Engineer: A tryptophan sits in a helix at this site, right beside an aspartate. The target is human connector enhancer of kinase suppressor of ras 1, and the binder is a nanobody, numbered sequentially along its chain.

Target: GSSGSSGMEPVETWTPGKVATWLRGLDDSLQDYPFEDWQLPGKNLLQLCPQSLEALAVRSLGHQELILGGVEQLQALSSRLQTENSGPSSG

Starting binder: QVQLVESGGGLVQAGDSLRLSCAASGRTDSIISIGWFRQAPGKERERVASILPVFDLPDYADSVKGRFTISRDNAKRTLYLQMNTLKPEDTAVYYCAALGPYGRWYWGQGTQVTVSS

Here is the predicted structure of the unmutated complex.
Amino acid sequence: GSSGSSGMEPVETWTPGKVATWLRGLDDSLQDYPFEDWQLPGKNLLQLCPQSLEALAVRSLGHQELILGGVEQLQALSSRLQTENSGPSSG
Amino acid sequence: QVQLVESGGGLVQAGDSLRLSCAASGRTDSIISIGWFRQAPGKERERVASILPVFDLPDYADSVKGRFTISRDNAKRTLYLQMNTLKPEDTAVYYCAALGPYGRWYWGQGTQVTVSS
């Protein structure tokens, strides 16, 4: 592929609105959570863990797995993009 | 159930500062988000500033960035809004609000801030 026009911004720069939209799209079972009211920016999305999800009133283990699984995929994609931009390190 | 009581509003001149306080009581340990909203006459209520307690993370509306500072004192269960360099456009009823664990917002009674030119 040529230079990407896909344009995904780094997740850590995502606004709370973009985070809420992304969370909304993960699974229908999450529809009742007030993601838009969290005002959670991308930096903190990447920092979610079972403890912080409990504090945000996401107590279902299945729901936590859906959210954390999505975050893992974002982290993997973000790491791959950074590695491609930085080039290989050879010692 | 959370109860919120605002204080500190008043009439001031443009350029002045005010500090709003919000005393929280009840089940404050389960609050997902807490913050300040305002409503000017004839306008919709808007968020001014908020904190996510789990990350101690403040967030501000663009119109108040650099002028307003939200903070809280967990020991006193009190939320503050320091409002500097006030403008007539800041005139509004200011509400303290908290998001509870079931997605419900709890609202204070509001405190009037009036900034004259």

Analyst: Those are the target's Trp38 and Asp37. Every structure here, and every gain, loss or tie, is computed rather than measured. Mutated residues are always the binder's, and the residues they touch are the target's.

Engineer: In CDR3, Gly103 grazes Pro34, and Trp105 hydrogen-bonds to Asp37. If I introduce phenylalanine in place of Gly103 and lysine in place of Trp105, does binding go down?

Analyst: No, it is predicted to go up, making this the best design so far. Phe103 lies against Tyr33, Pro34 and Ala57, probably covering surface that glycine leaves bare, and Lys105 forms a salt bridge with Asp37. The binder's Ser33 also gains a hydrogen bond to the Trp38 backbone. Neither mutation can be credited alone.

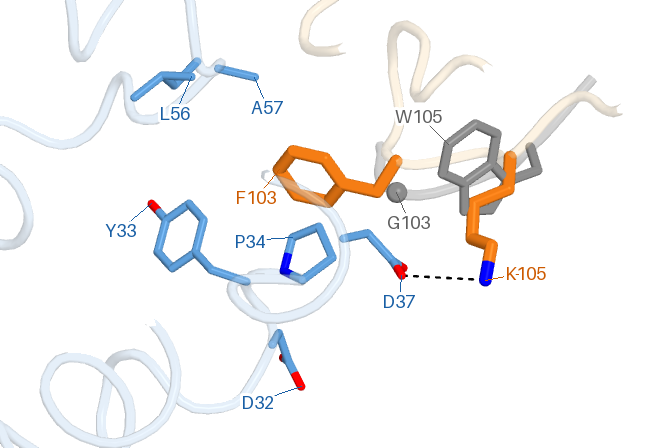
Phe103 and Lys105 near the target's Tyr33, Pro34 and Asp37, with old side chains gray, new ones orange and target residues blue. Dashes in these pictures mark polar contacts in a single prediction; the text counts only contacts that most of the models share.

Engineer: Ile32 in CDR1 rests on Leu56, and Asp59 in CDR2 touches Pro41 and pairs with Lys43. With glycine in place of Ile32 and asparagine in place of Asp59, what would you anticipate?

Analyst: A steep predicted decline. Gly32 only brushes Ala55 and Leu56, while Asn59 meets Gln39 instead. Losing both hydrophobic packing and a salt bridge may explain it.

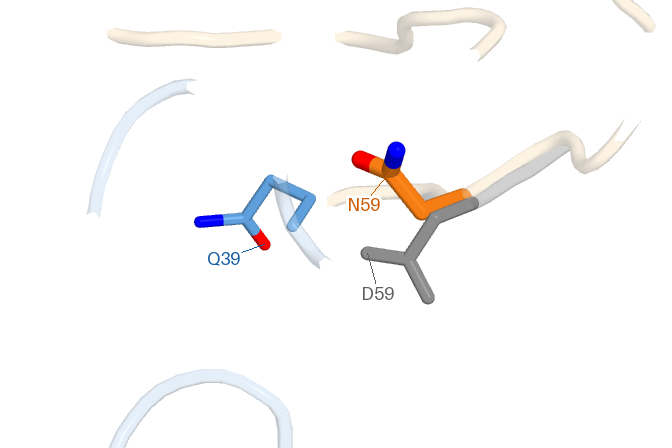
Asparagine in place of Asp59 near the target's Gln39, with the old binder laid onto the new pose.

Engineer: Ser50 in CDR2 touches Gln39, and Phe103 covers Tyr33, Pro34 and Ala57. How would you describe the impact of methionine in place of Ser50 and leucine in place of Phe103?

Analyst: Strongly negative, most likely. No reliable pose emerges, so contacts cannot explain it. Methionine may need too much room, or leucine may cover less than a flat ring.

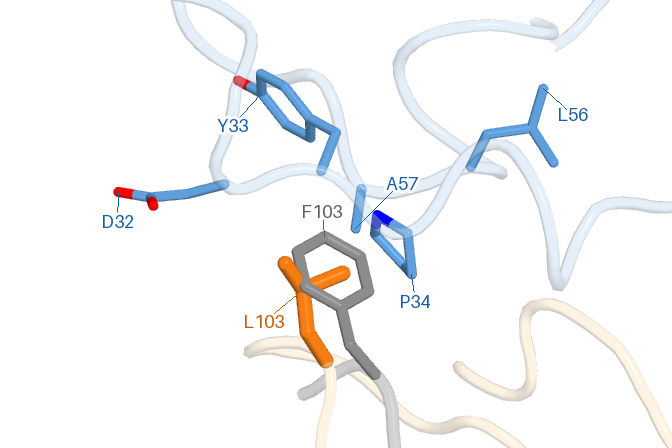
Leucine in place of Phe103 near the target's Tyr33, Pro34 and Ala57.

Engineer: In CDR2, Leu52 sits on Leu40, and Val54 on Ser52 and Ala55. If I introduce isoleucine in place of Leu52 and threonine in place of Val54, does binding drop?

Analyst: Yes, sharply in the prediction. Both keep the same partners, so the contacts leave this unexplained. Isoleucine's earlier branch or threonine's hydroxyl may suit the surface poorly.

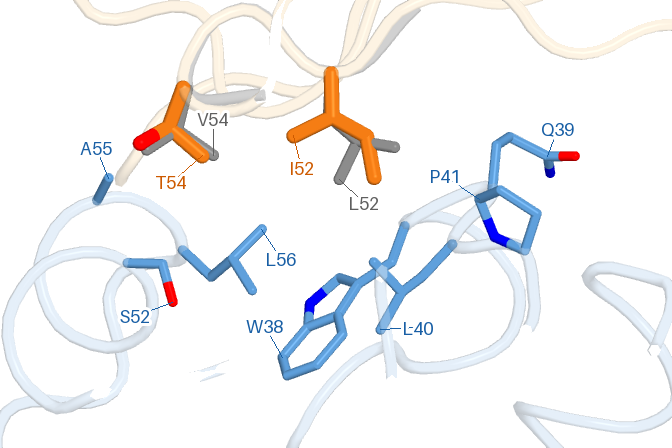
Ile52 and Thr54 beside the target's Leu40, Ser52 and Ala55.

Engineer: Back to Ser50, on Gln39, and Phe103, on the patch around Pro34. What would you expect from methionine in place of Ser50 with tryptophan in place of Phe103?

Analyst: A large computed decline. Both retain their partners, but the binder's Ser33 loses its hold on Trp38. Methionine appears in both weakened designs, which makes it a suspect, though it is never tested alone.

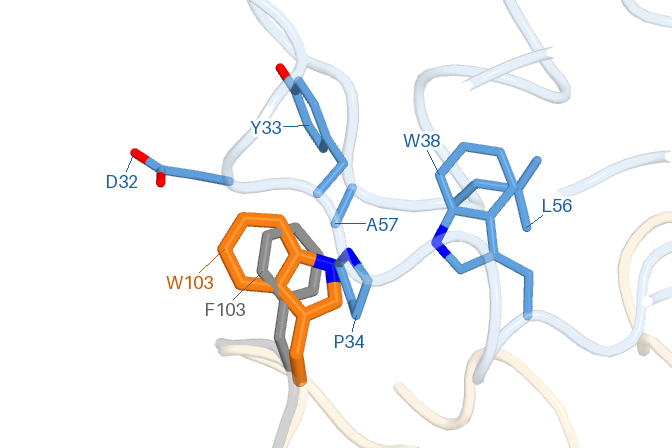
Tryptophan in place of Phe103 among the target's Tyr33, Pro34, Trp38 and Ala57.

Engineer: Ser33 in CDR1 bonds to the Trp38 backbone, and Lys105 pairs with Asp37. What is the impact of arginine in place of Ser33 and tyrosine in place of Lys105?

Analyst: Very negative, by prediction. Arg33 bonds to the backbone of Asp37 and Trp38, but Tyr105 hardly reaches Asp37. The binder's Phe37 and Ser50 lose Gln39, which Arg33 now touches, so the long side chain may be displacing them.

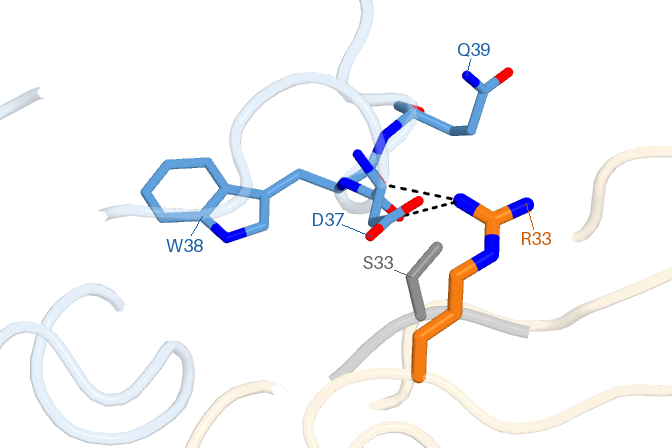
Arginine in place of Ser33 beside the target's Asp37, Trp38 and Gln39.

Engineer: Ser33 has that backbone bond, and Val54 touches Ser52 and Ala55. Does binding fall with threonine in place of Ser33 and tryptophan in place of Val54?

Analyst: Yes, it is modelled to fall a long way. Thr33 loses the bond, perhaps because its extra methyl fits badly. Trp54 extends to Gln51, but the binder's Phe55 loses Gln47, suggesting that the bulk disturbs its neighbor.

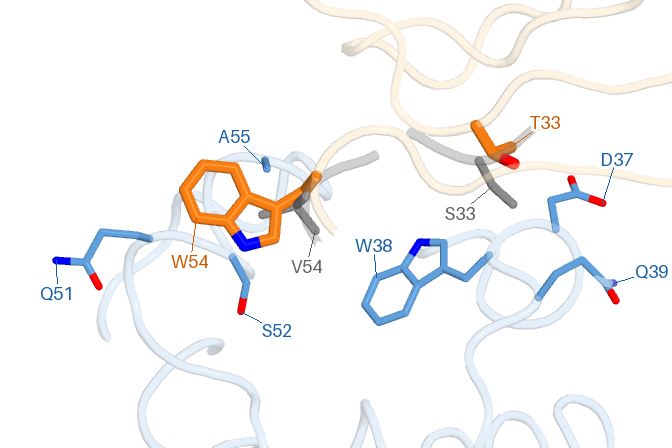
Thr33 and Trp54 with the target's Trp38, Gln51, Ser52 and Ala55.

Engineer: Ile32 leans on Leu56, and Ser33 on Trp38. What would you anticipate from valine in place of Ile32 and glycine in place of Ser33?

Analyst: A major predicted decline, with no trustworthy pose. Valine has less reach and glycine has no hydroxyl, so CDR1 may lose both footholds.

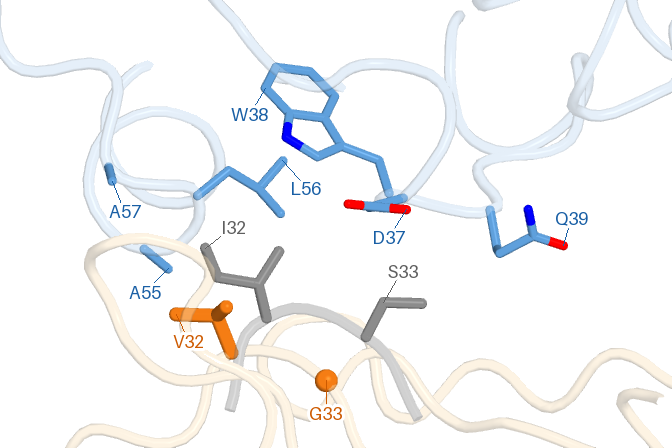
Val32 and Gly33 near the target's Trp38 and Leu56.

Engineer: Phe55 in CDR2 nestles among Leu40, Asn44, Gln47, Leu48 and Ser52, while Phe103 covers the Pro34 patch. How would you describe histidine in place of Phe55 with lysine in place of Phe103?

Analyst: Heavily negative, most likely. The placement is uncertain, but putting polar groups against these partly hydrophobic surfaces is plausibly costly.

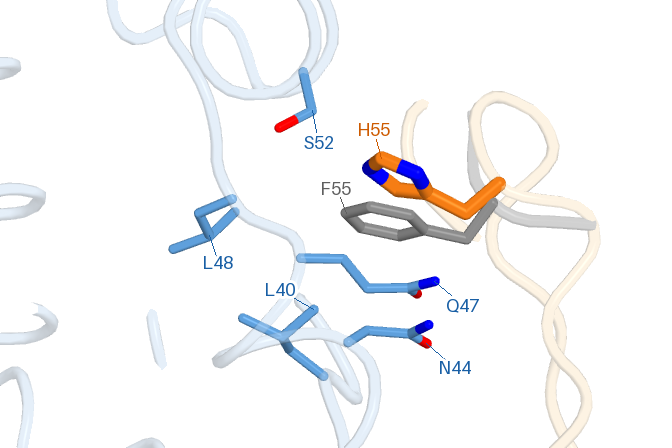
Histidine in place of Phe55 near the target's Leu40, Asn44 and Leu48, with the variant laid onto the earlier pose.

Engineer: Leu57 in CDR2 touches Lys43, and Phe103 still lies on Tyr33, Pro34 and Ala57. If I introduce glutamine in place of Leu57 and tyrosine in place of Phe103, does binding go down?

Analyst: No, it is predicted to rise, and this becomes the best design so far. Gln57 keeps Lys43 and adds a hydrogen bond to Asn44. Tyr103 keeps the ring's packing and bonds to the backbone of Leu56 and Ala57. Adding polar partners while preserving that packing probably helps, though the shares are unknown.

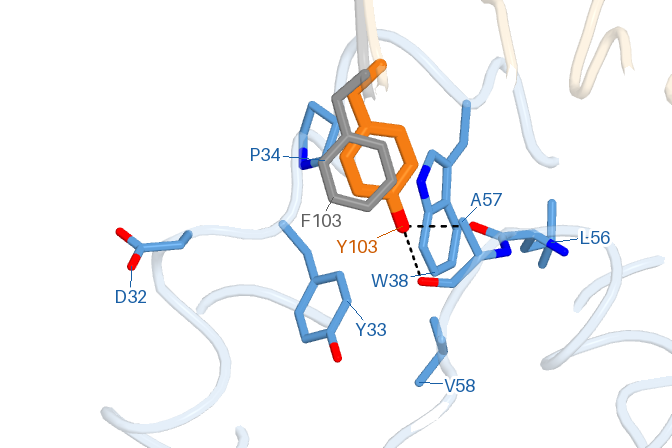
Tyrosine in place of Phe103 beside the target's Tyr33, Pro34, Leu56 and Ala57.

Engineer: Phe55 fills the space by Leu40 and Leu48, and Tyr103 has those backbone bonds. What would you expect from serine in place of Phe55 and valine in place of Tyr103?

Analyst: A severe computed decline. No dependable pose appears, and removing both rings presumably strips away much of the packing.

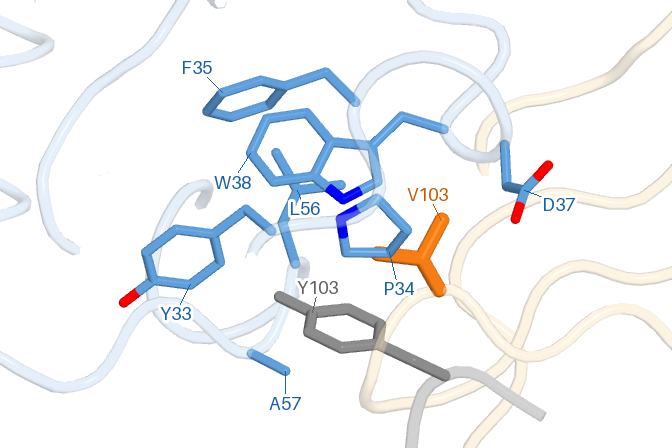
Valine in place of Tyr103 near the target's Tyr33, Pro34 and Ala57, with the variant laid onto the earlier pose.

Engineer: Ser33 bonds to Trp38, and the backbone of Pro58 in CDR2 bonds to Lys43. What is the impact of arginine in place of Ser33 and threonine in place of Pro58?

Analyst: Strongly negative, in the prediction. Arg33 bonds to the backbone of Trp38 and Gln39, but the binder's Phe37 and Arg47 lose Gln39, and Thr58 makes no lasting contact. Arginine may again crowd its neighbors, and proline may have held the loop in shape.

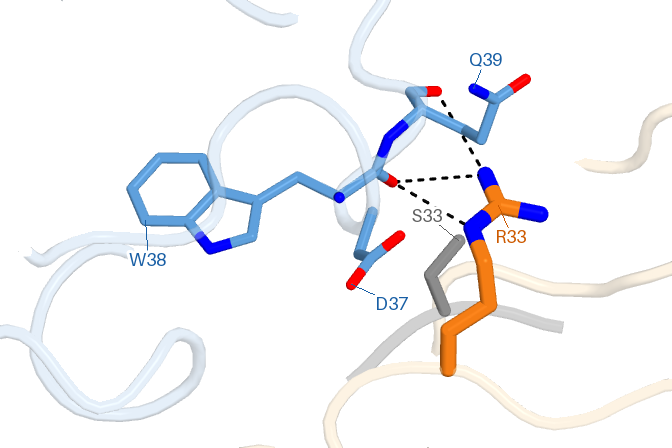
Arginine in place of Ser33 by the target's Trp38 and Gln39.

Engineer: Ile32 touches Leu56, and Phe55 sits by Leu40 and Leu48. Does binding drop with threonine in place of Ile32 and tyrosine in place of Phe55?

Analyst: Yes, it is expected to drop steeply, and the pose is unresolved. Each mutation brings a hydroxyl toward leucine, where it may find no partner.

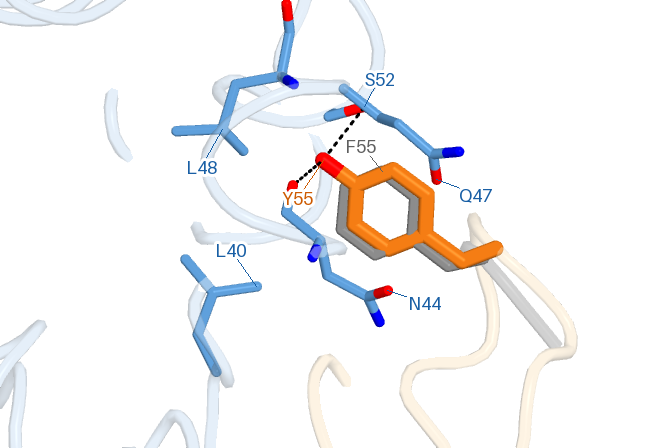
Tyrosine in place of Phe55 among the target's Leu40, Asn44, Gln47 and Leu48.

Engineer: Leu99 in CDR3 lies against Asp37 and Trp38, and Lys105 pairs with Asp37. What would you anticipate from lysine in place of Leu99 and tyrosine in place of Lys105?

Analyst: A large predicted decline, without a credible pose. A nearby aspartate may not compensate for putting a charge where leucine meets tryptophan, and Tyr105 could contribute too.

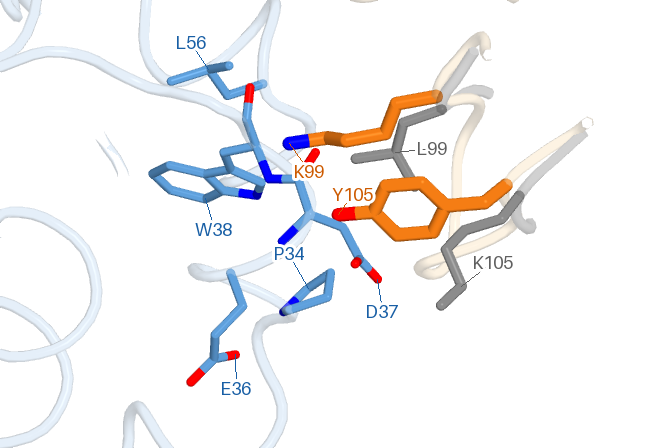
Lys99 and Tyr105 near the target's Asp37 and Trp38, with the variant laid onto the earlier pose.

Engineer: Gln57 touches Lys43 and bonds to Asn44, and Lys105 has its salt bridge. How would you describe threonine in place of Gln57 with leucine in place of Lys105?

Analyst: Negligible in effect, most likely, so the best design so far stays. Thr57 keeps Lys43 but loses the hydrogen bond, and Leu105 only skims Asp37. Neither polar link seems essential, so the salt bridge alone probably does not explain the earlier changes.

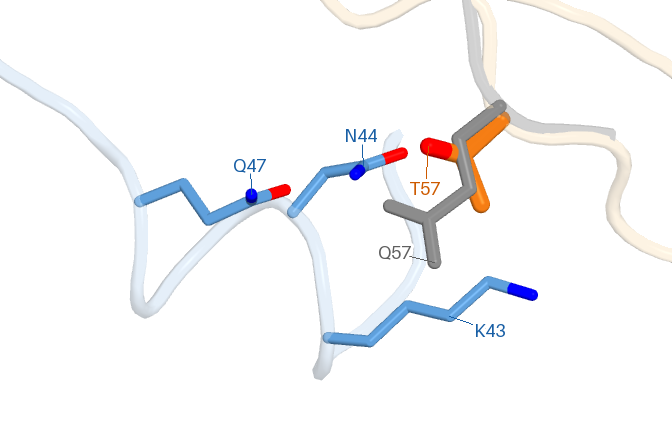
Threonine in place of Gln57 near the target's Lys43, Asn44 and Gln47.

Engineer: Leu52 rests on Leu40, and Gln57 reaches Lys43 and Asn44. If I introduce glutamate in place of Leu52 and isoleucine in place of Gln57, does binding go down?

Analyst: Yes, it is predicted to plunge, with no convincing pose. Since threonine seems tolerated at binder position 57, a charge against Leu40 is the likelier culprit, though that is inference.

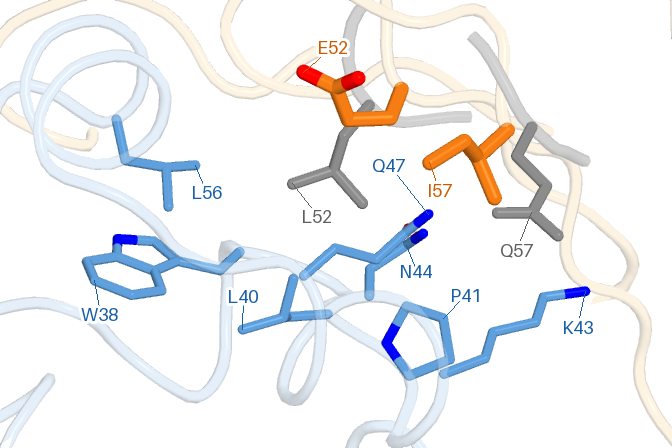
Glu52 and Ile57 near the target's Leu40, Lys43 and Asn44, with the variant laid onto the earlier pose.

Engineer: Ile32 and Leu52 touch Leu56 and Leu40 respectively. What would you expect from threonine in place of Ile32 and phenylalanine in place of Leu52?

Analyst: A deep computed decline, again with uncertain placement. Threonine may be too small and polar, or the ring too bulky.

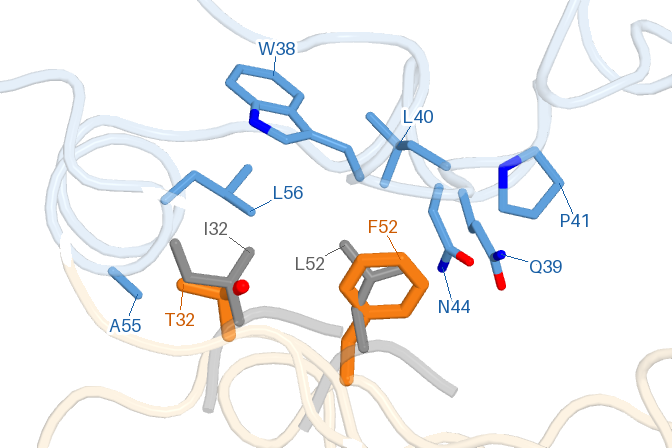
Thr32 and Phe52 near the target's Leu56 and Leu40.

Engineer: Which design comes out best overall?

Analyst: The one carrying Gln57, Tyr103 and Lys105. It is predicted to bind far better than the start, with a confidently modelled interface.

Final binder: QVQLVESGGGLVQAGDSLRLSCAASGRTDSIISIGWFRQAPGKERERVASILPVFDQPDYADSVKGRFTISRDNAKRTLYLQMNTLKPEDTAVYYCAALGPYYRKYWGQGTQVTVSS

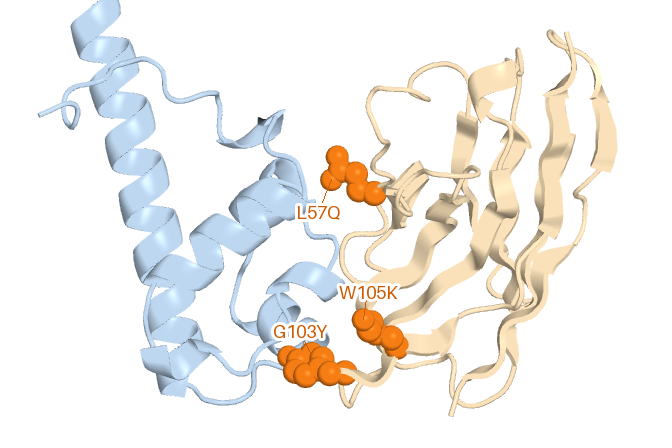
The final complex, with the target pale blue, the binder pale orange and side chains that differ from the start as orange spheres.

Engineer: What does this target want from a binder?

Analyst: The predictions favor an aromatic ring at binder position 103 over the target's Tyr33, Pro34 and Ala57, with tyrosine adding backbone bonds. They favor hydrophobic side chains of closely matched size: Phe55 by the target's Leu40 and Leu48, Leu52 on Leu40, Val54 on Ala55, Ile32 on Leu56 and Leu99 on Trp38. The binder's small Ser33 suits the Trp38 backbone, and its Pro58 and Asp59 suit Lys43. Binder positions 57 and 105 appear more forgiving.

They disfavor charges or hydroxyls at the leucine-facing positions, shrinking the rings, and extra bulk at binder positions 33, 50, 52 and 54. Because the mutations come in pairs, each preference remains an inference.